# Reading side-chain changes in a nanobody against a bacterial aldehyde-activating protein

Target, the aldehyde-activating protein: MKGSCACGNIQYELKDKFLIANYCHCSTCRKVHGAAFGTFGHAKAEAFQWIQGEESLIGYRSSEGNVRNFCQICGSNMPSVFAEINYVRIPLATLDDDPETKPVVHLYVKSKVPWFEIADTLPQYPEVVDLREWV

Starting nanobody: EVQLVESGGRLVRTGGSLRLSCAASGLTIGFFMASWFRQAPGKEREVVADIILENNRIWHADFVKGRFTISRDNAKNTVYLQMNSLKPEDTAVYYCARMHFTSDYLYLHWGQGTQVTVSS

Predicted structure:
């Protein structure tokens, strides 16, 4: 599946399915996307490649160890690649093809904007998944 | 704080089998993936296998596919690596890790590692 920035200068490809996908309602995700929430797909970096325009990426360190990439021309949020751990995080809205994997969970709902209402039946977490509840 | 403790590493013969365990204790909030990595002396650390903790979807690196299997026991908060048909090239320190997903930081916690030695 292929994706691009709004101006088309940056293009990328993912040659495999996402492992999992989610909505994120945290304030940083809302602000960097300019939207009520962010959407992310999680995949193996070995399946990911930049097709063109990688030189136009500009990074924003939103927290320790987390660099968010943008197109320096149009500002679109772009994939973050963590090659050392074979991992890539992709903003789903930048895909030009329909991914098979859909978001399965809402994270950071405690920071959801009051003017947007979640209408689906997916699990909602105030912050992140509490894995102790699965024991 | 999260503590990850690997166990089960030892000396085995070529063609042998071994099961590694990774027990997690403390708060495990926010982890969505568990992983096994390995590092041979003088080599870069490489990912061996992953499991998505929400849906148990797994991935194995090509160099171990068909020989190694990642699994988990939710009741024990433990992740396993079953290693079959071991080769001398599998000699390494094996680490378990958990990937933490947050709004602002993607983050791994690492265990201390367990040594696996495969003799010819």
């Amino acid at each position: 599946m292929k994706g691009s920035c709004a101006c088309g200068n940056i293009q990328y490809e993912l040659k495999d399915k996402f492992l999992i996908a989610n909505y994120c309602h945290c304030s940083t995700c809302r602000k960097v996307h300019g939207a009520a929430f962010g959407t992310f797909g999680h995949a193996k970096a070995e399946a990911f490649q930049w097709i063109q325009g990688e030189e136009s990426l500009i990074g924003y360190r939103s927290s320790e160890g987390n660099v968010r990439n943008f197109c320096q021309i149009c500002g679109s949020n772009m994939p973050s690649v963590f090659a050392e751990i074979n991992y890539v995080r992709i903003p789903l809205a930048t895909l030009d093809d329909d991914p098979e994997t859909k978001p399965v969970v809402h994270l950071y709902v405690k920071s959801k904007v009051p003017w947007f209402e979640i209408a689906d039946t997916l699990p909602q977490y105030p912050e992140v998944v509490d894995l102790r509840e699965w024991v | 704080e999260v503590q990850l403790v690997e166990s089960g590493g030892r000396l085995v013969r070529t063609g042998g089998s071994l099961r590694l365990s990774c027990a997690a204790s403390g708060l495990t909030i926010g982890f969505f993936m568990a992983s096994w990595f390995r590092q041979a002396p003088g080599k870069e650390r490489e990912v061996v296998a992953d499991i998505i903790l929400e849906n148990n979807r797994i991935w194995h690196a090509d160099f171990v596919k068909g020989r190694f299997t990642i699994s988990r026991d939710n009741a024990k908060n433990t992740v396993y690596l079953q290693m079959n048909s071991l080769k001398p090239e599998d000699t390494a320190v094996y680490y378990c890790a958990r990937m933490h997903f947050t709004s602002d930081y993607l983050y791994l916690h690492w265990g201390q590692g367990t040594q696996v030695t495969v003799s010819s």

The target site offered hydrophobic patches around Leu19 and Ile20 and around Phe82, Ile85 and Tyr87. Target Lys44 and Arg68 formed salt bridges with binder Asp50 and Asp104, respectively.

All structures and binding effects described here were predicted, not measured. Each trial modified the best design so far, called the template. Residues are numbered sequentially along each chain, not by an antibody scheme.

## 1. Positions 28, 101, 102 and 104

Binder threonine 28 changed to leucine, phenylalanine 101 to asparagine, threonine 102 to arginine and aspartate 104 to serine. The threonines had only grazed the target, whereas Phe101 lay against target Asn22, His42 and Leu107, and Asp104 paired with target Arg68.

The variant ranked far lower and could not be placed reliably. Losing the ring and salt bridge may have mattered, but neither was isolated.

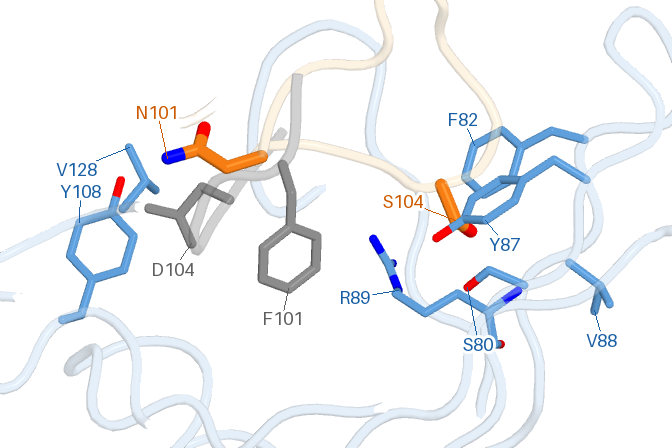
Aspartate 104 to serine and phenylalanine 101 to asparagine, overlaid on the template's pose near target Tyr87 and Arg89, with old side chains gray, new ones orange and target residues blue. Only one of the repeated predictions is pictured each time, with dashes for its possible hydrogen bonds; some don't hold up in repeat predictions, and the text doesn't count them.

## 2. Position 101

In CDR3, phenylalanine 101, resting on target Asn22, His42 and Leu107, changed to methionine.

Predicted binding was essentially unchanged, and the template stayed. Met101 met target Ile20, Asn22, Val105 and Leu107, suggesting that a nonaromatic hydrophobic group could serve here.

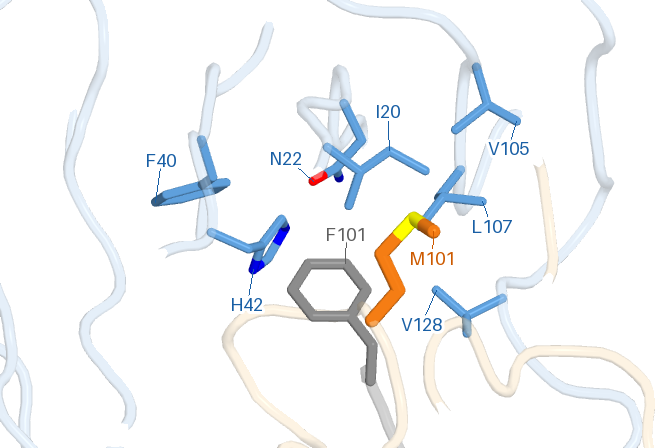
Phenylalanine 101 to methionine, near target Asn22, His42 and Leu107.

## 3. Position 54

Glutamate 54 in CDR2, which lay against target Ile20 and Trp134, was shortened to aspartate.

The design came out behind in the prediction, with no dependable pose. Since the charge was preserved, reach probably mattered.

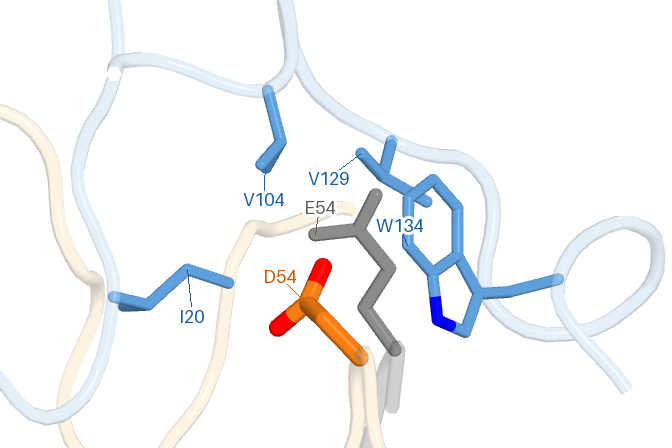
Glutamate 54 to aspartate, near target Ile20 and Trp134.

## 4. Position 103

Binder serine 103 changed to glutamate. The serine had touched target Cys24 and made a backbone hydrogen bond to target Arg68.

Predicted binding was stronger, and this became the template. Glu103 packed against target Tyr108 and formed a backbone hydrogen bond with it. Binder Asn55 and Trp59 gained hydrogen bonds to the target's Leu19 backbone and Glu46, respectively, so the benefit may have been spread across the interface.

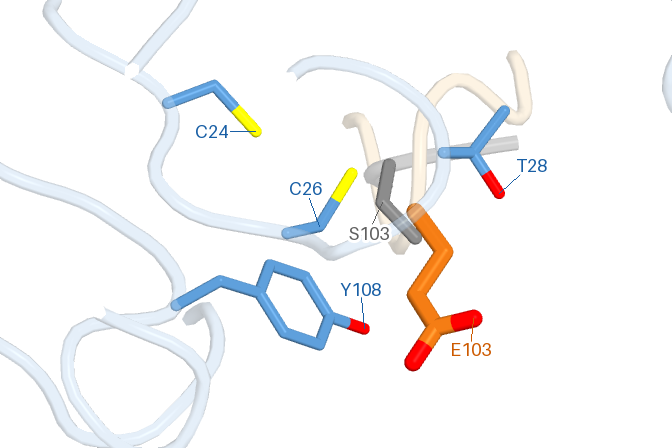
Serine 103 to glutamate, near target Cys24 and Tyr108.

## 5. Positions 28, 32, 50 and 105

Binder threonine 28 changed to tyrosine, phenylalanine 32 to isoleucine, aspartate 50 to lysine and tyrosine 105 to leucine. Thr28 had been peripheral, while the others met target Leu131, Lys44 and Ser63, respectively.

This combination ranked far lower, and its placement was uncertain. Repulsion between the new Lys50 and target Lys44 is one plausible, unisolated cause.

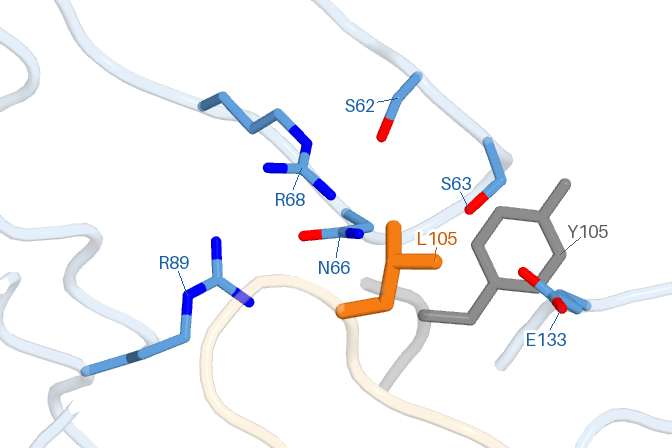
Tyrosine 105 to leucine, near target Ser63 and Asn66.

## 6. Position 102

Binder threonine 102, hydrogen-bonded to target Tyr108, changed to glycine.

The design ranked about level and was not kept. Gly102 only brushed that tyrosine, and binder Asp104 lost a salt bridge to target Arg89. Those interactions were apparently dispensable or offset.

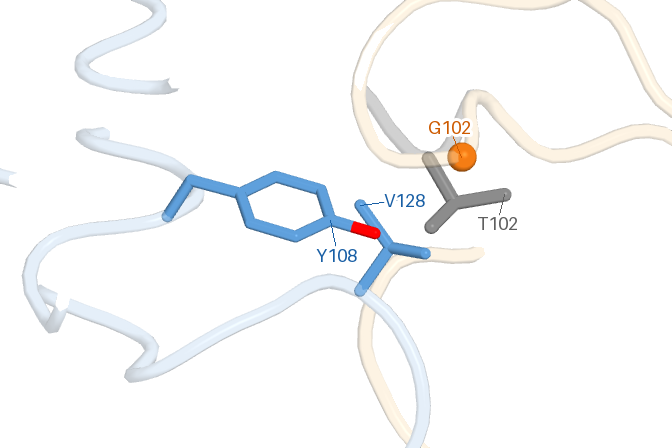
Threonine 102 to glycine, near target Tyr108 and Val128.

## 7. Position 33

Methionine 33 in CDR1, in marginal contact with target Leu19, changed to isoleucine.

Predicted binding was much weaker, and no reliable pose emerged. The contacts do not explain this, though isoleucine's branching near the backbone might have disturbed the nanobody's own packing.

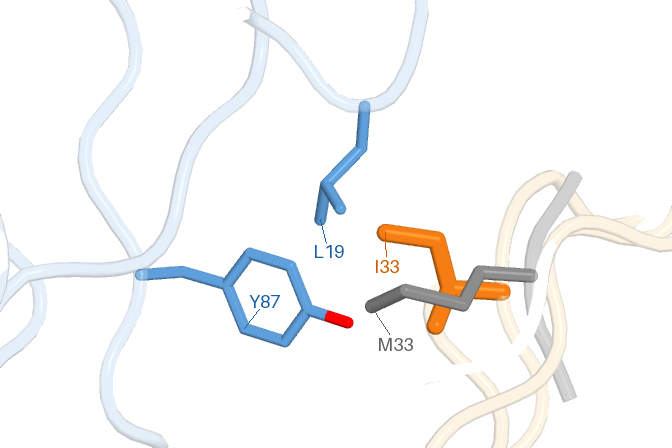
Methionine 33 to isoleucine, near target Leu19 and Tyr87.

## 8. Positions 29, 102, 103 and 106

Binder isoleucine 29 changed to serine, threonine 102 to glycine, glutamate 103 to glycine and leucine 106 to valine. Ile29 had grazed target Val129, Thr102 and Glu103 had hydrogen-bonded to target Tyr108, and Leu106 had leaned on target Phe82.

The set came out ahead in the prediction and became the template. In a shifted pose, Gly102 made a backbone hydrogen bond to target Asn22, and Val106 met target Phe82 and Tyr87. Ser29 and Gly103 touched little, while binder Glu54 gained a hydrogen bond to target Tyr125. A smaller, suppler CDR3 may have allowed this reseating, but no single substitution can be credited.

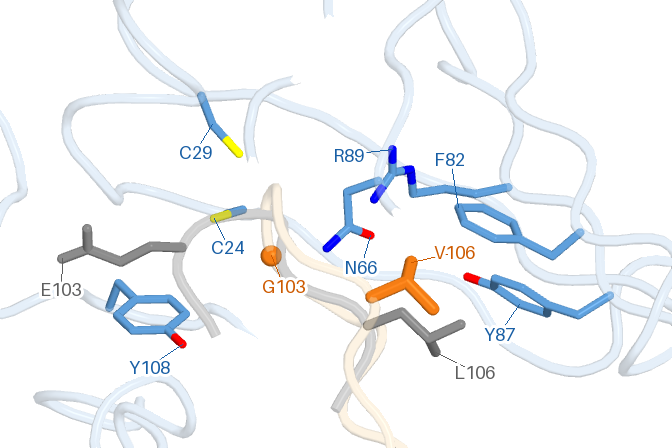
Leucine 106 to valine and glutamate 103 to glycine, near target Phe82, Tyr87 and Tyr108.

## 9. Position 103

Binder glycine 103, lightly touching target Cys24, Cys29, Phe40, Arg89 and Tyr108, changed to tryptophan.

This was predicted to diminish binding greatly. Trp103 engaged target Arg89 and Tyr108, but binder Gly102 lost its hydrogen bond and binder Arg57 came near the like-charged target Lys17. The rigid indole probably could not adapt as smaller or more flexible residues had.

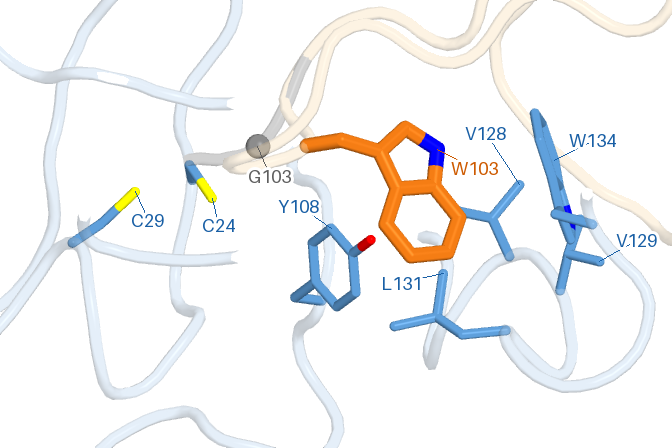
Glycine 103 to tryptophan, near target Cys24, Cys29 and Tyr108.

## 10. Position 101

Binder phenylalanine 101, now against target Ile20 and His42, changed to leucine.

Predicted binding improved, and the substitution joined the template. Leu101 nestled against target His42 and Tyr87, and binder Met99 regained target Ile85. The more compact side chain seemingly fitted better, even though binder Gly102 lost its hydrogen bond here too.

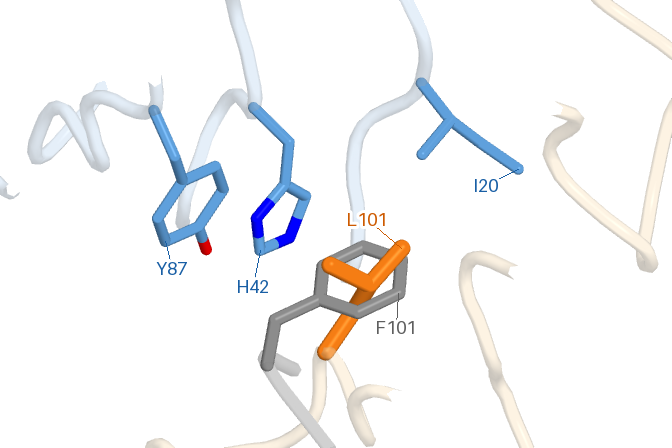
Phenylalanine 101 to leucine, near target Ile20, His42 and Tyr87.

## 11. Position 31

Phenylalanine 31 in CDR1, seated among target Ile20, Asn22, Val105 and Leu107, changed to tyrosine.

The variant ranked far lower. The pose moved, and Tyr31 lay against target Val129 instead. The largely nonpolar pocket probably could not accommodate the added hydroxyl.

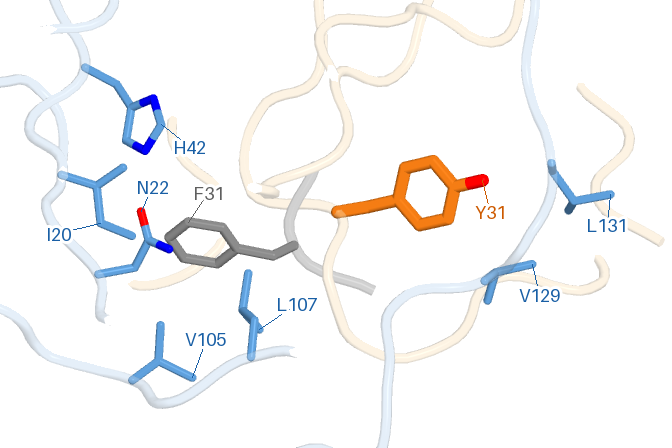
Phenylalanine 31 to tyrosine, near target Ile20, Val105, Leu107 and Val129.

## 12. Positions 26, 57, 101 and 104

Binder glycine 26 changed to valine, arginine 57 to histidine, leucine 101 to glutamine and aspartate 104 to glutamate. Gly26 had skimmed target Trp134, Arg57 had hydrogen-bonded to the target's Phe18 backbone, Leu101 had met target His42 and Tyr87, and Asp104 had paired with target Arg68.

Predicted binding was sharply reduced. With the pose altered, Val26 had no steady partner, His57 lacked the hydrogen bond, Gln101 moved to target Phe40, and Glu104 lacked the salt bridge. Their effects could not be separated.

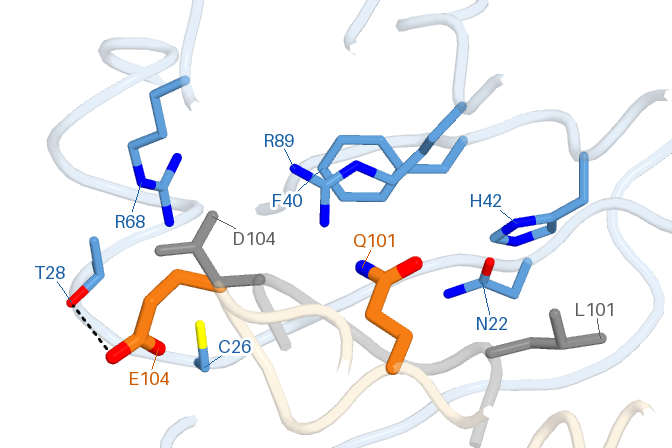
Aspartate 104 to glutamate and leucine 101 to glutamine, near target Phe40, His42 and Arg68.

## 13. Position 52

Binder isoleucine 52, lying on target Leu19 and Ile20, changed to valine.

The ranking hardly moved, so the template stayed. Val52 kept the same partners, suggesting that the extra carbon added little.

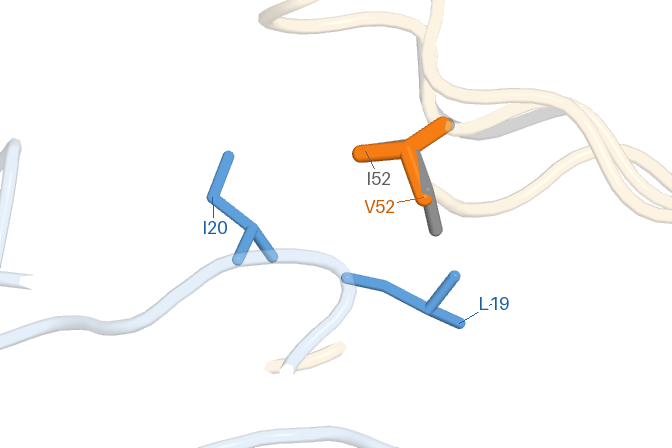
Isoleucine 52 to valine, near target Leu19 and Ile20.

## 14. Position 57

Binder arginine 57, which touched target Leu19 and hydrogen-bonded to the target's Phe18 backbone, changed to lysine.

Predicted binding was about the same, and arginine was retained. Lys57 kept only the packing, so the hydrogen bond seemed to contribute little.

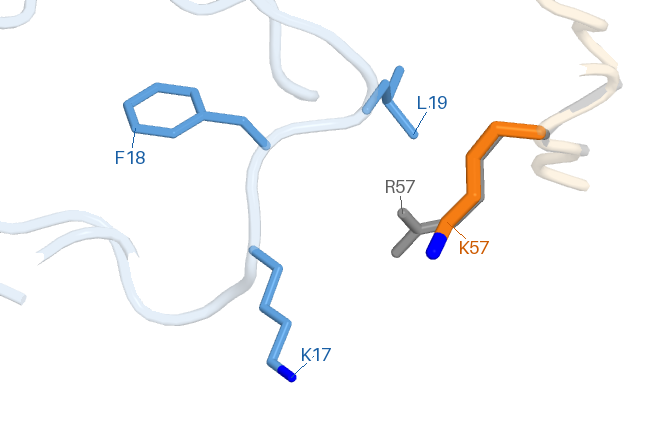
Arginine 57 to lysine, near target Phe18 and Leu19.

## 15. Position 99

Binder methionine 99, spanning target Ile85 and Tyr87, changed to isoleucine.

The design ranked lower. Ile99 reached only target Ile85, probably because it lacked methionine's length and flexibility.

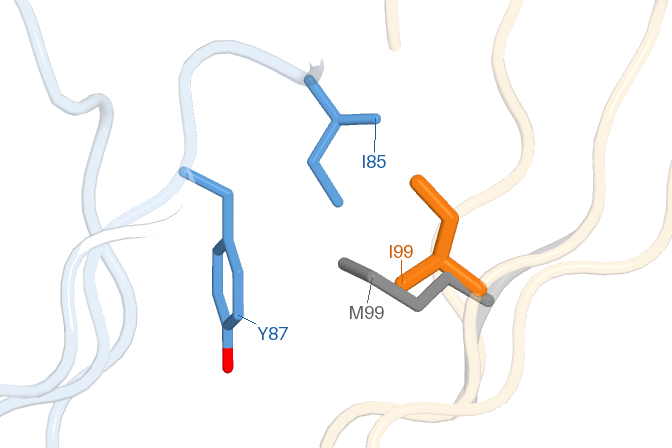
Methionine 99 to isoleucine, near target Ile85 and Tyr87.

## 16. Position 54

Binder glutamate 54, touching target Ile20 and hydrogen-bonded to target Tyr125, changed to leucine.

Predicted binding was weaker. Leu54 added contacts with target Val129 and Trp134 but lost the bond to Tyr125, while binder Phe31 and Met99 gave up some packing. Losses across the interface apparently outweighed the gains.

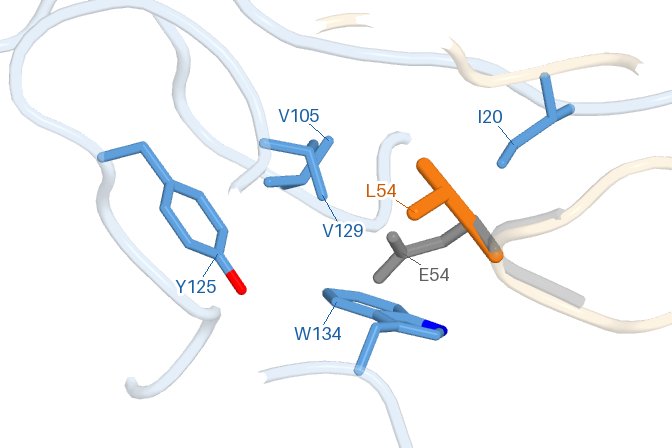
Glutamate 54 to leucine, near target Ile20, Tyr125 and Trp134.

## What the predictions favor

The best design came from trial 10 and ranked far higher than the start. It carried isoleucine 29 to serine, phenylalanine 101 to leucine, threonine 102 to glycine, serine 103 to glycine and leucine 106 to valine.

Final nanobody: EVQLVESGGRLVRTGGSLRLSCAASGLTSGFFMASWFRQAPGKEREVVADIILENNRIWHADFVKGRFTISRDNAKNTVYLQMNSLKPEDTAVYYCARMHLGGDYVYLHWGQGTQVTVSS

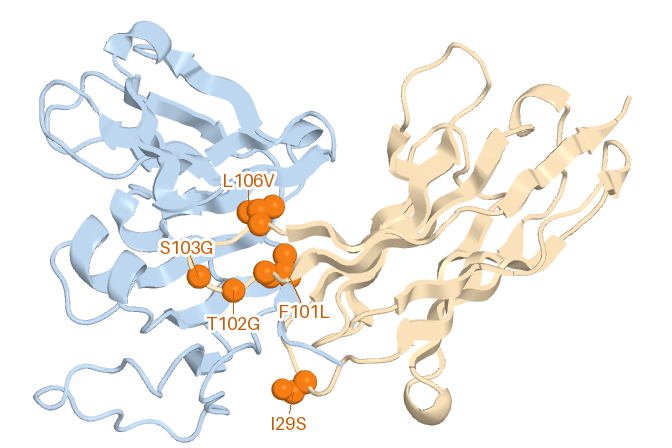
The final complex, with the target pale blue, the binder pale orange and side chains that differ from the start as orange spheres.

The predictions favor well-fitted hydrophobic side chains on the binder: Phe31 against target Ile20, Val105 and Leu107, Met99 across target Ile85 and Tyr87, and Leu101 beside target His42. They also favor glutamate's reach and polarity at binder position 54. Binder Asp50 and Asp104 complement target Lys44 and Arg68, although neither was changed alone. Glycines at 102 and 103 were favored as part of a group, while positions 52 and 57 tolerated conservative substitutions.

On the same evidence, a binder should avoid a hydroxyl on the ring at 31, isoleucine at 33 or 99, aspartate or leucine at 54, and tryptophan at 103.